# A nanobody at the edge of an HPt domain

A methionine sits at the end of a helix near the C-terminus of this target, an HPt domain-containing protein from an unclassified Marinomonas. The starting nanobody gathered several residues around it.

Target sequence: MSELIDKKAITLLISQLGLAMVTEVVEAFVPDAQQNVLFLQTHWQMDQGKALRIKSHSLKSSSANIGFKQLSSLAKKLEECCLSNSEHEFNKHREELDELSQVLEASINELALMGLAQRKL

Starting nanobody: QVQLQESGGGVVGPGGSLRLACAFSGRSASDFTVAWFRQTPGEERDFVAAIWADDDLTSYGDFVEGRFTITRDNAKNTVNLQMNFLKPEDTADYYCAARTYDRNYRPSEYWGQGTQVTVSS

Here is the predicted structure of the unmutated complex.
């Protein structure tokens, strides 16, 4: 199941911090996530494995912390590929790699519909 | 196919009330996260209120200040916006919107045609 946003996690954050503060956290996350996604998509080669692992791990963790559930799940799969020694296993999740930017944008747009991100609709 | 139609706009004095309805056809409104936006000519759309699918989590723009209430009416297949204590600055075209995503996370966006709210003495 490809739930874009962890509704329970985001609801808890709103109850703890308020809507305005959660919006600020999301807005701070977005440019960093966009950079990480771009790096992963444009540098996906085995000789970049260490850097790709670092970026995948960072994207996984930051996405999970703010409730970008699907993005975190995809980043976890990519991080696991970076540990492999074979071309086949390194590219096992190429479709997930290609989906990263679409999932990020869909997740941001879901939150924008709820007033938690600034997007022109 | 999904269609959204707003109704309930009109002219009211300051401090008055209006109830907007967003009627869904083609699919159940309960399947969507639904939002109200407003717009004045030459300005960007403002987020007013949203209600999340399934669990009816709600959010409101800061300018609402407790004056508006968004609700879902499954029997009428509508999402409604109760607007109380209306001010001249609430004058705008009000739109409802819903969004879905396909298996490739490509959005389909559904908007009503808008209903005008005018608050004047």
């Amino acid at each position: 199941m490809s739930e874009l946003i962890d509704k329970k996690a985001i609801t808890l954050l709103i109850s703890q911090l308020g809507l305005a503060m959660v919006t600020e956290v999301v807005e701070a996350f977005v440019p960093d996530a966009q950079q990480n996604v771009l790096f992963l998509q444009t540098h996906w080669q085995m000789d970049q494995g260490k850097a790709l692992r670092i970026k995948s791990h960072s994207l996984k963790s930051s996405s999970a912390n703010i409730g970008f559930k699907q993005l975190s799940s995809l980043a976890k799969k990519l991080e696991e590929c970076c540990l492999s020694n074979s071309e086949h296993e390194f590219n096992k999740h190429r479709e997930e790699l290609d989906e990263l930017s679409q999932v990020l944008e869909a997740s941001i747009n879901e939150l924008a519909l709820m007033g938690l991100a600034q997007r022109k609709l | 196919q999904v269609q959204l139609q707003e109704s309930g706009g009109g002219v009211v004095g300051p401090g008055g009330s209006l109830r907007l309805a967003c009627a869904f056809s083609g699919r159940s409104a309960s399947d969507f996260t639904v939002a109200w936006f407003r717009q004045t000519p030459g300005e960007e759309r403002d987020f007013v209120a949203a209600i999340w699918a399934d669990d009816d989590l709600t959010s409101y723009g800061d300018f609402v200040e407790g004056r508006f209430t968004i609700t879902r009416d499954n029997a009428k297949n509508t999402v409604n916006l109760q607007m109380n204590f209306l001010k001249p600055e609430d004058t705008a075209d009000y739109y409802c919107a819903a969004r879905t995503y396909d298996r490739n996370y490509r959005p389909s966006e559904y908007w009503g045609q808008g209903t005008q709210v005018t608050v004047s003495s």

The structures and binding outcomes here were all estimated by computation, and none was measured. Numbering runs sequentially along each chain rather than following an antibody scheme. Each trial was compared with the parent sequence, the best design up to that point.

## The CDR2 tryptophan and a CDR3 tyrosine

When W52→F was modeled in the nanobody, the complex was destabilized. W52 had packed against that methionine, target M114, along with I5, K7 and E110. The variant had no reliable pose, but a smaller ring may struggle to span those residues.

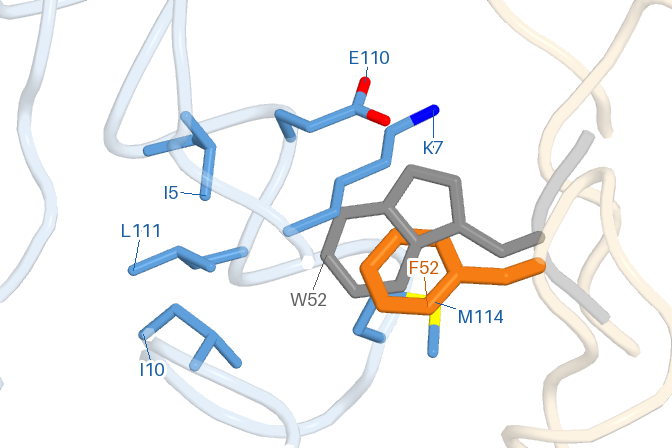
W52→F near target I5, K7, E110 and M114, with the old side chain gray, the new one orange and target residues blue. Only one of the repeated predictions is pictured each time, with dashes for its possible hydrogen bonds; the text counts only contacts that most of the models share.

Under Y105→F, predicted binding was essentially unaffected. Phenylalanine kept the tyrosine's packing against target L4, Q70 and V103 but lost its hydrogen bond to Q70, suggesting that the hydroxyl was dispensable.

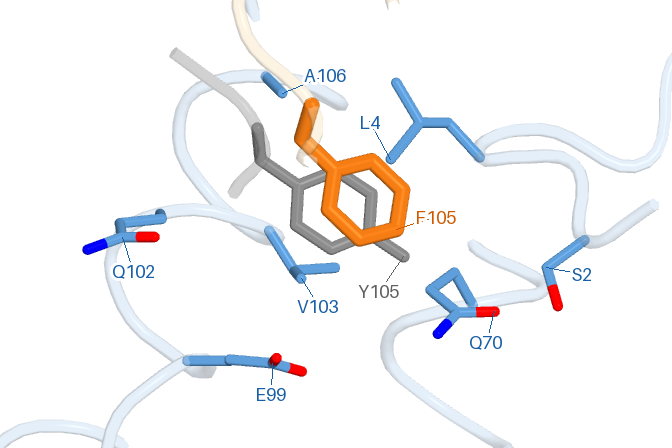
Y105→F near target L4, Q70 and V103.

For this binder, W52→N was predicted to hinder binding severely. No trustworthy pose emerged. Small, polar asparagine offers even less surface than phenylalanine for covering target I5 and M114, which may explain the larger loss.

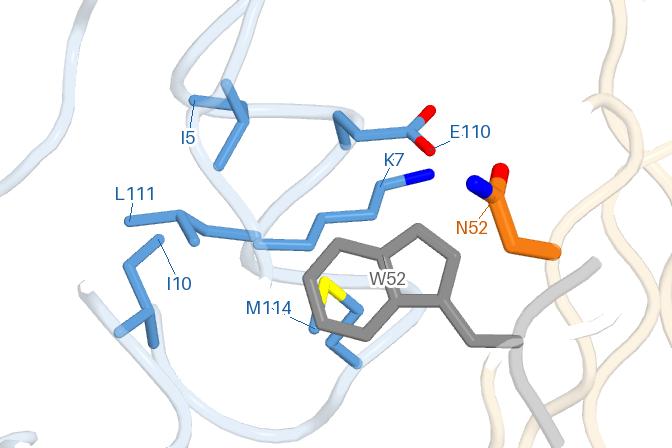
W52→N near target I5, K7, E110 and M114.

Against the parent sequence, Y105→R sharply lowered predicted affinity. The complex could not be placed with confidence. A flexible, charged chain is probably a poor substitute for an aromatic ring against nonpolar target L4 and V103.

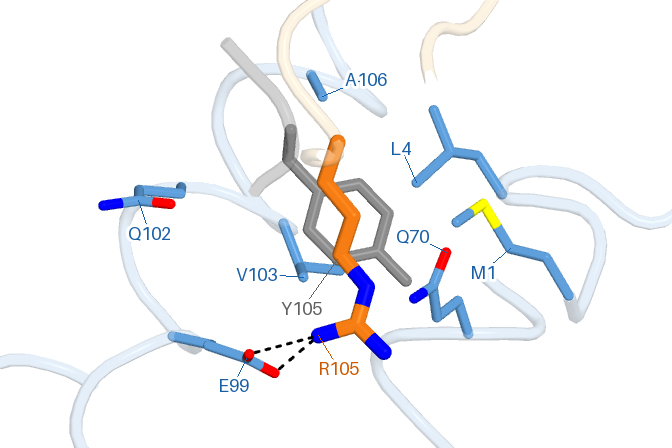
Y105→R near target L4, Q70 and V103.

## CDR3 and the contacts around target L113 and M114

When R99→I/T100→G was modeled, the complex was strongly destabilized. Nanobody R99 had packed on target N109 and L113, while T100 had no steady contact. With two replacements and no dependable pose, neither could be blamed individually.

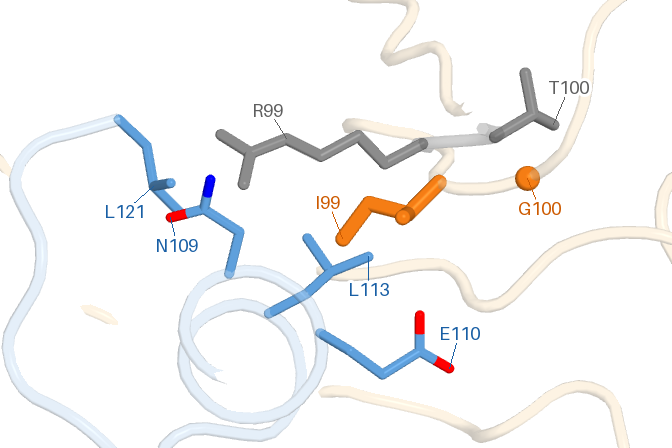
R99→I/T100→G laid onto the parent's pose, near target N109, E110 and L113.

Under Y101→D, computed binding stayed about the same. The tyrosine had packed on target L4 and A106 and hydrogen-bonded to the A106 backbone, whereas aspartate only grazed S2 and L4. Nanobody W52 also lost target I5. New packing may have compensated: nanobody R99, Y105 and P107 reached target E110, E99 and L4, respectively.

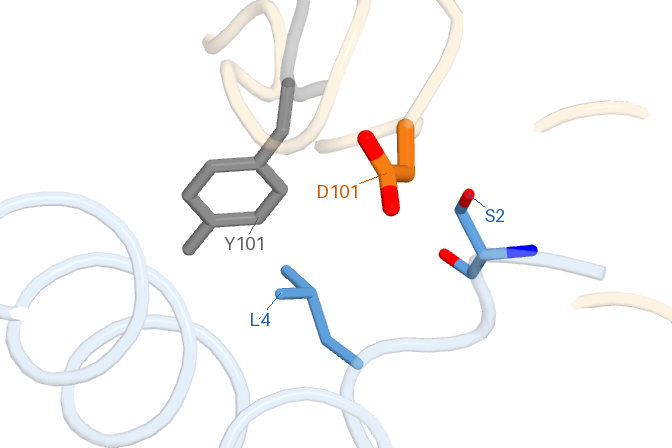
Y101→D near target S2 and L4, with the old binder laid onto the new pose.

For this binder, A35→L was a major hindrance to predicted binding. The CDR1 alanine had rested against target L113. The variant's pose was uncertain, but leucine plausibly needed more room than this spot offered.

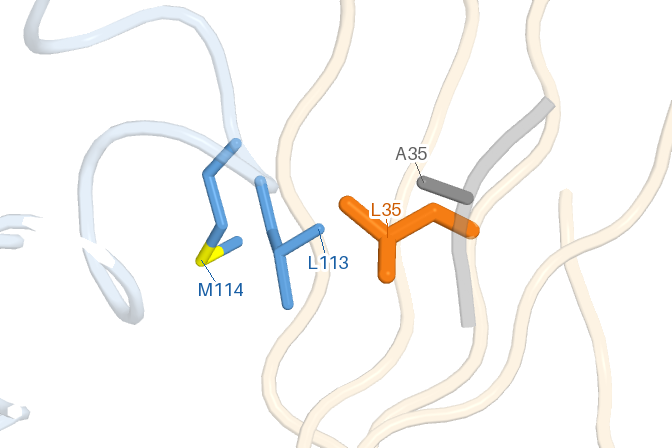
A35→L near target L113 and M114.

Y101→S kept predicted affinity near the parent's baseline. Serine made no lasting target contact. Nanobody Y105 traded target L4 for E99, and nanobody F37 lost target L121. Together with the aspartate result, this suggested that the Y101 ring was not essential.

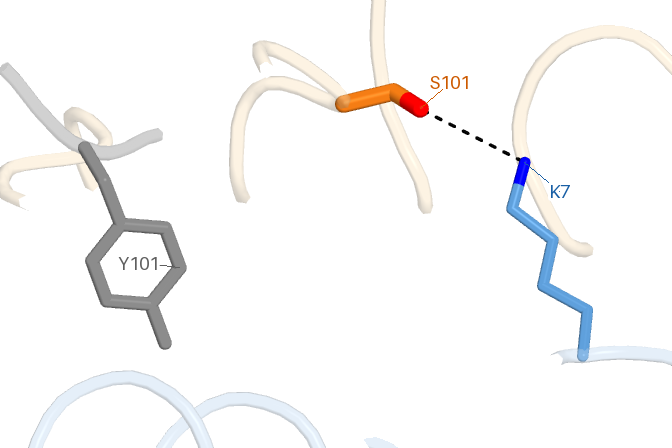
Y101→S with target K7 drawn and the old binder laid onto the new pose.

When S59→K was modeled, the complex became far less stable. The CDR2 serine had hydrogen-bonded to the backbone of target M114. No convincing pose remained, and long, charged lysine may be unable to reproduce such a close contact.

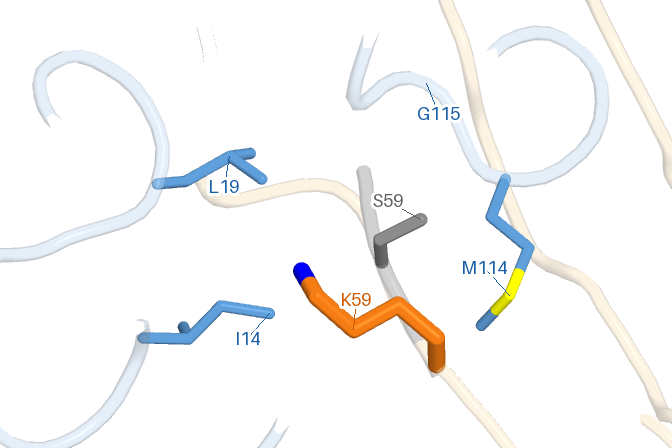
S59→K near target L19, M114 and G115.

Under T33→N/S108→Y, predicted binding was much worse. Nanobody T33 had packed on target L113 and M114, while S108 had no consistent contact. The loss of threonine's methyl group or the added bulk of tyrosine could have been responsible, and the unresolved pose did not distinguish them.

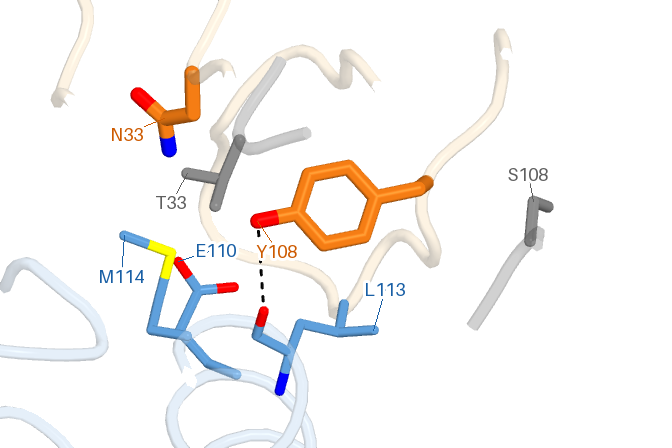
T33→N/S108→Y near target E110, L113 and M114.

For this binder, R99→D hindered computed binding. Arginine's long chain had lain against target N109 and L113. The variant lacked a reliable pose, but aspartate offers little nonpolar surface and would bring negative charge near target E110.

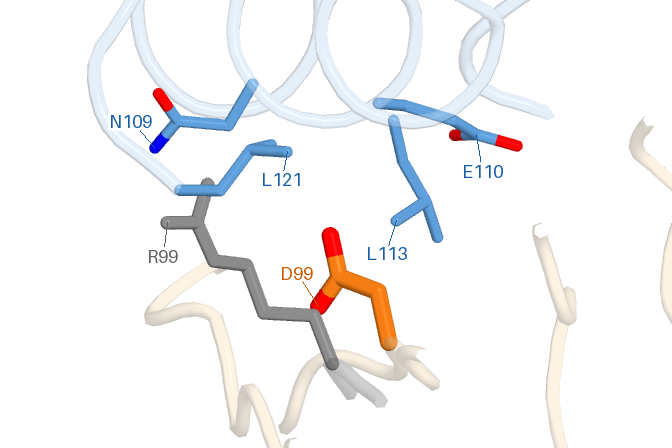
R99→D near target N109, E110 and L113.

Relative to the parent sequence, T33→W/Y101→L lowered predicted affinity steeply. No credible pose was found. Position 101 had tolerated two other replacements, so tryptophan crowding target L113 and M114 was the likelier cause, though it was not tested alone.

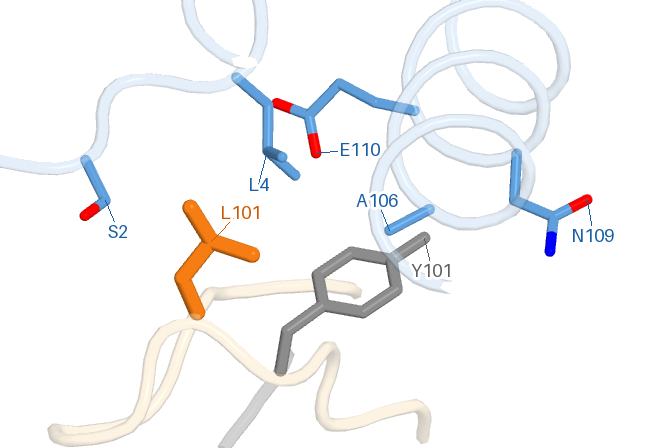
The Y101→L part of the pair, laid onto the parent's pose near target L4, A106 and E110.

When D54→F/S59→D was modeled, the complex lost stability. Nanobody D54 had only brushed target K7, while S59 had bonded to the M114 backbone. Charged aspartate could be a poor partner for that backbone, but the pose was unclear and phenylalanine may also have contributed.

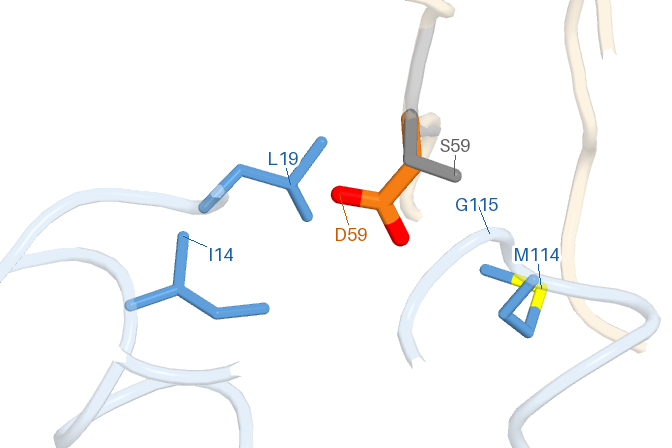
The S59→D part of the pair, laid onto the parent's pose near target M114 and G115.

Under A35→G/P107→S, predicted binding was better, and this variant became the parent sequence. Glycine scarcely touched target L113, where alanine had packed, and nanobody T33 gained packing on target E110. Neither proline nor serine at 107 made a steady contact. Extra room near L113 or a more flexible CDR3 might have helped, but neither replacement was isolated.

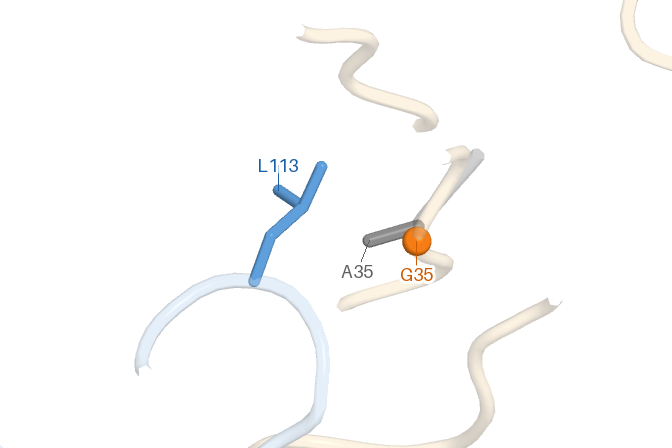
The A35→G part of the pair, beside target L113.

## The CDR3 loop and the rim of CDR2

For the new parent sequence, N104→G was roughly neutral in the predictions and was not kept. Asparagine's faint contact with target Q102 disappeared. Nanobody Y105 gained target E99 but lost L4 and its hydrogen bond to Q70, while nanobody T33 lost target E110. The contacts do not explain why these losses cost so little.

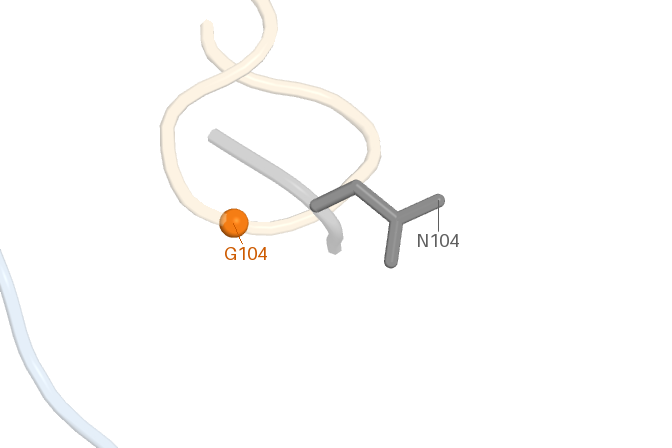
N104→G with the old binder laid onto the new pose and no target residue close enough to draw.

With the parent sequence as the baseline, R99→I greatly raised predicted affinity and was carried forward. Arginine had packed on target N109 and L113 but sat near the like-charged target R119. Isoleucine kept both contacts and added E110, although nanobody T33 lost target L113. Removing the repulsion while retaining nonpolar packing probably helped. The earlier setback with this replacement may therefore have come from T100→G, or from the absence of A35→G/P107→S.

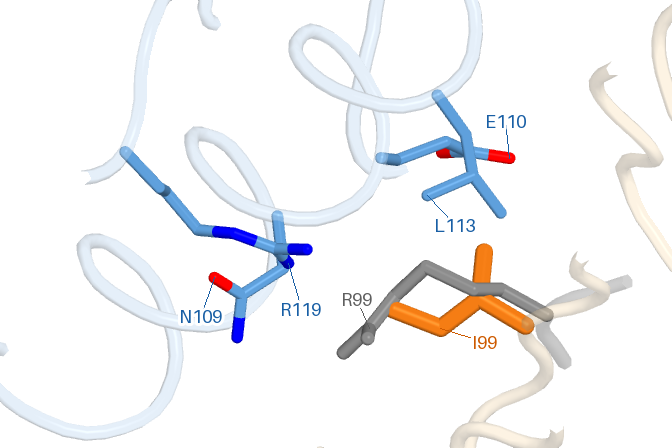
R99→I near target N109, E110, L113 and R119.

When L57→Y was modeled, the complex was about as stable as before, and the parent sequence stayed. Tyrosine kept leucine's contact with target K7 and reached T11, while nanobody D55 gained packing on K7. Extra contact at this edge apparently added little.

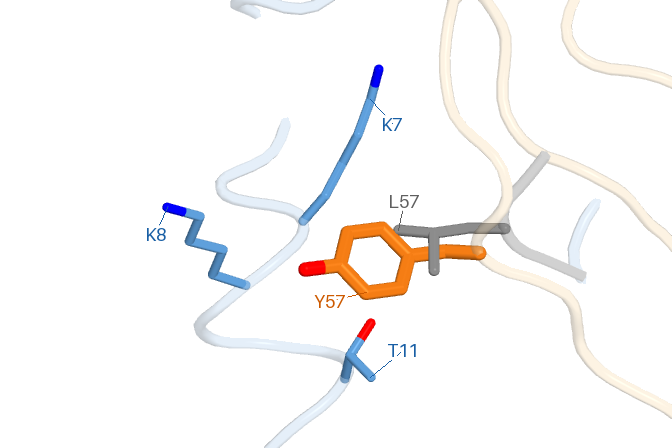
L57→Y near target K7, K8 and T11.

## What the target wants

The best design carried A35→G/R99→I/P107→S. It had a confidently modeled interface and was predicted to bind far better than the start.

Final nanobody: QVQLQESGGGVVGPGGSLRLACAFSGRSASDFTVGWFRQTPGEERDFVAAIWADDDLTSYGDFVEGRFTITRDNAKNTVNLQMNFLKPEDTADYYCAAITYDRNYRSSEYWGQGTQVTVSS

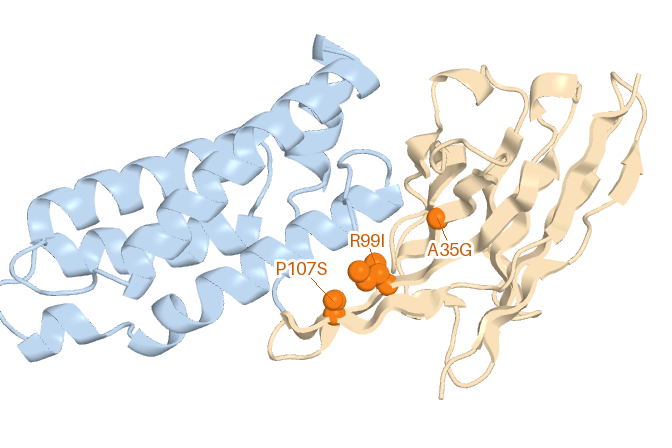
The final complex, with the target pale blue, the binder pale orange and side chains that differ from the start shown as orange spheres.

The predictions favor a close, largely nonpolar fit around target L113 and M114. Nanobody W52 was best left as tryptophan, covering M114 and reaching target I5, K7, E110 and L111. Position 99 favored uncharged isoleucine against target N109, E110 and L113, and position 105 favored an aromatic ring against L4 and V103, with or without a hydroxyl.

Small side chains suited the tight spots: glycine or alanine at nanobody position 35, serine at 59 bonding to the target M114 backbone, and probably threonine at 33, which finally hydrogen-bonded to target E110. The final model also had salt bridges from nanobody D55 to target K7 and from nanobody E109 to target R119, though neither was tested directly.

Nanobody positions 57, 101 and 104 tolerated the single replacements tried, without a predicted gain. The models argue against shrinking W52, adding bulk at 35, or placing charge at 59, 99 or 105.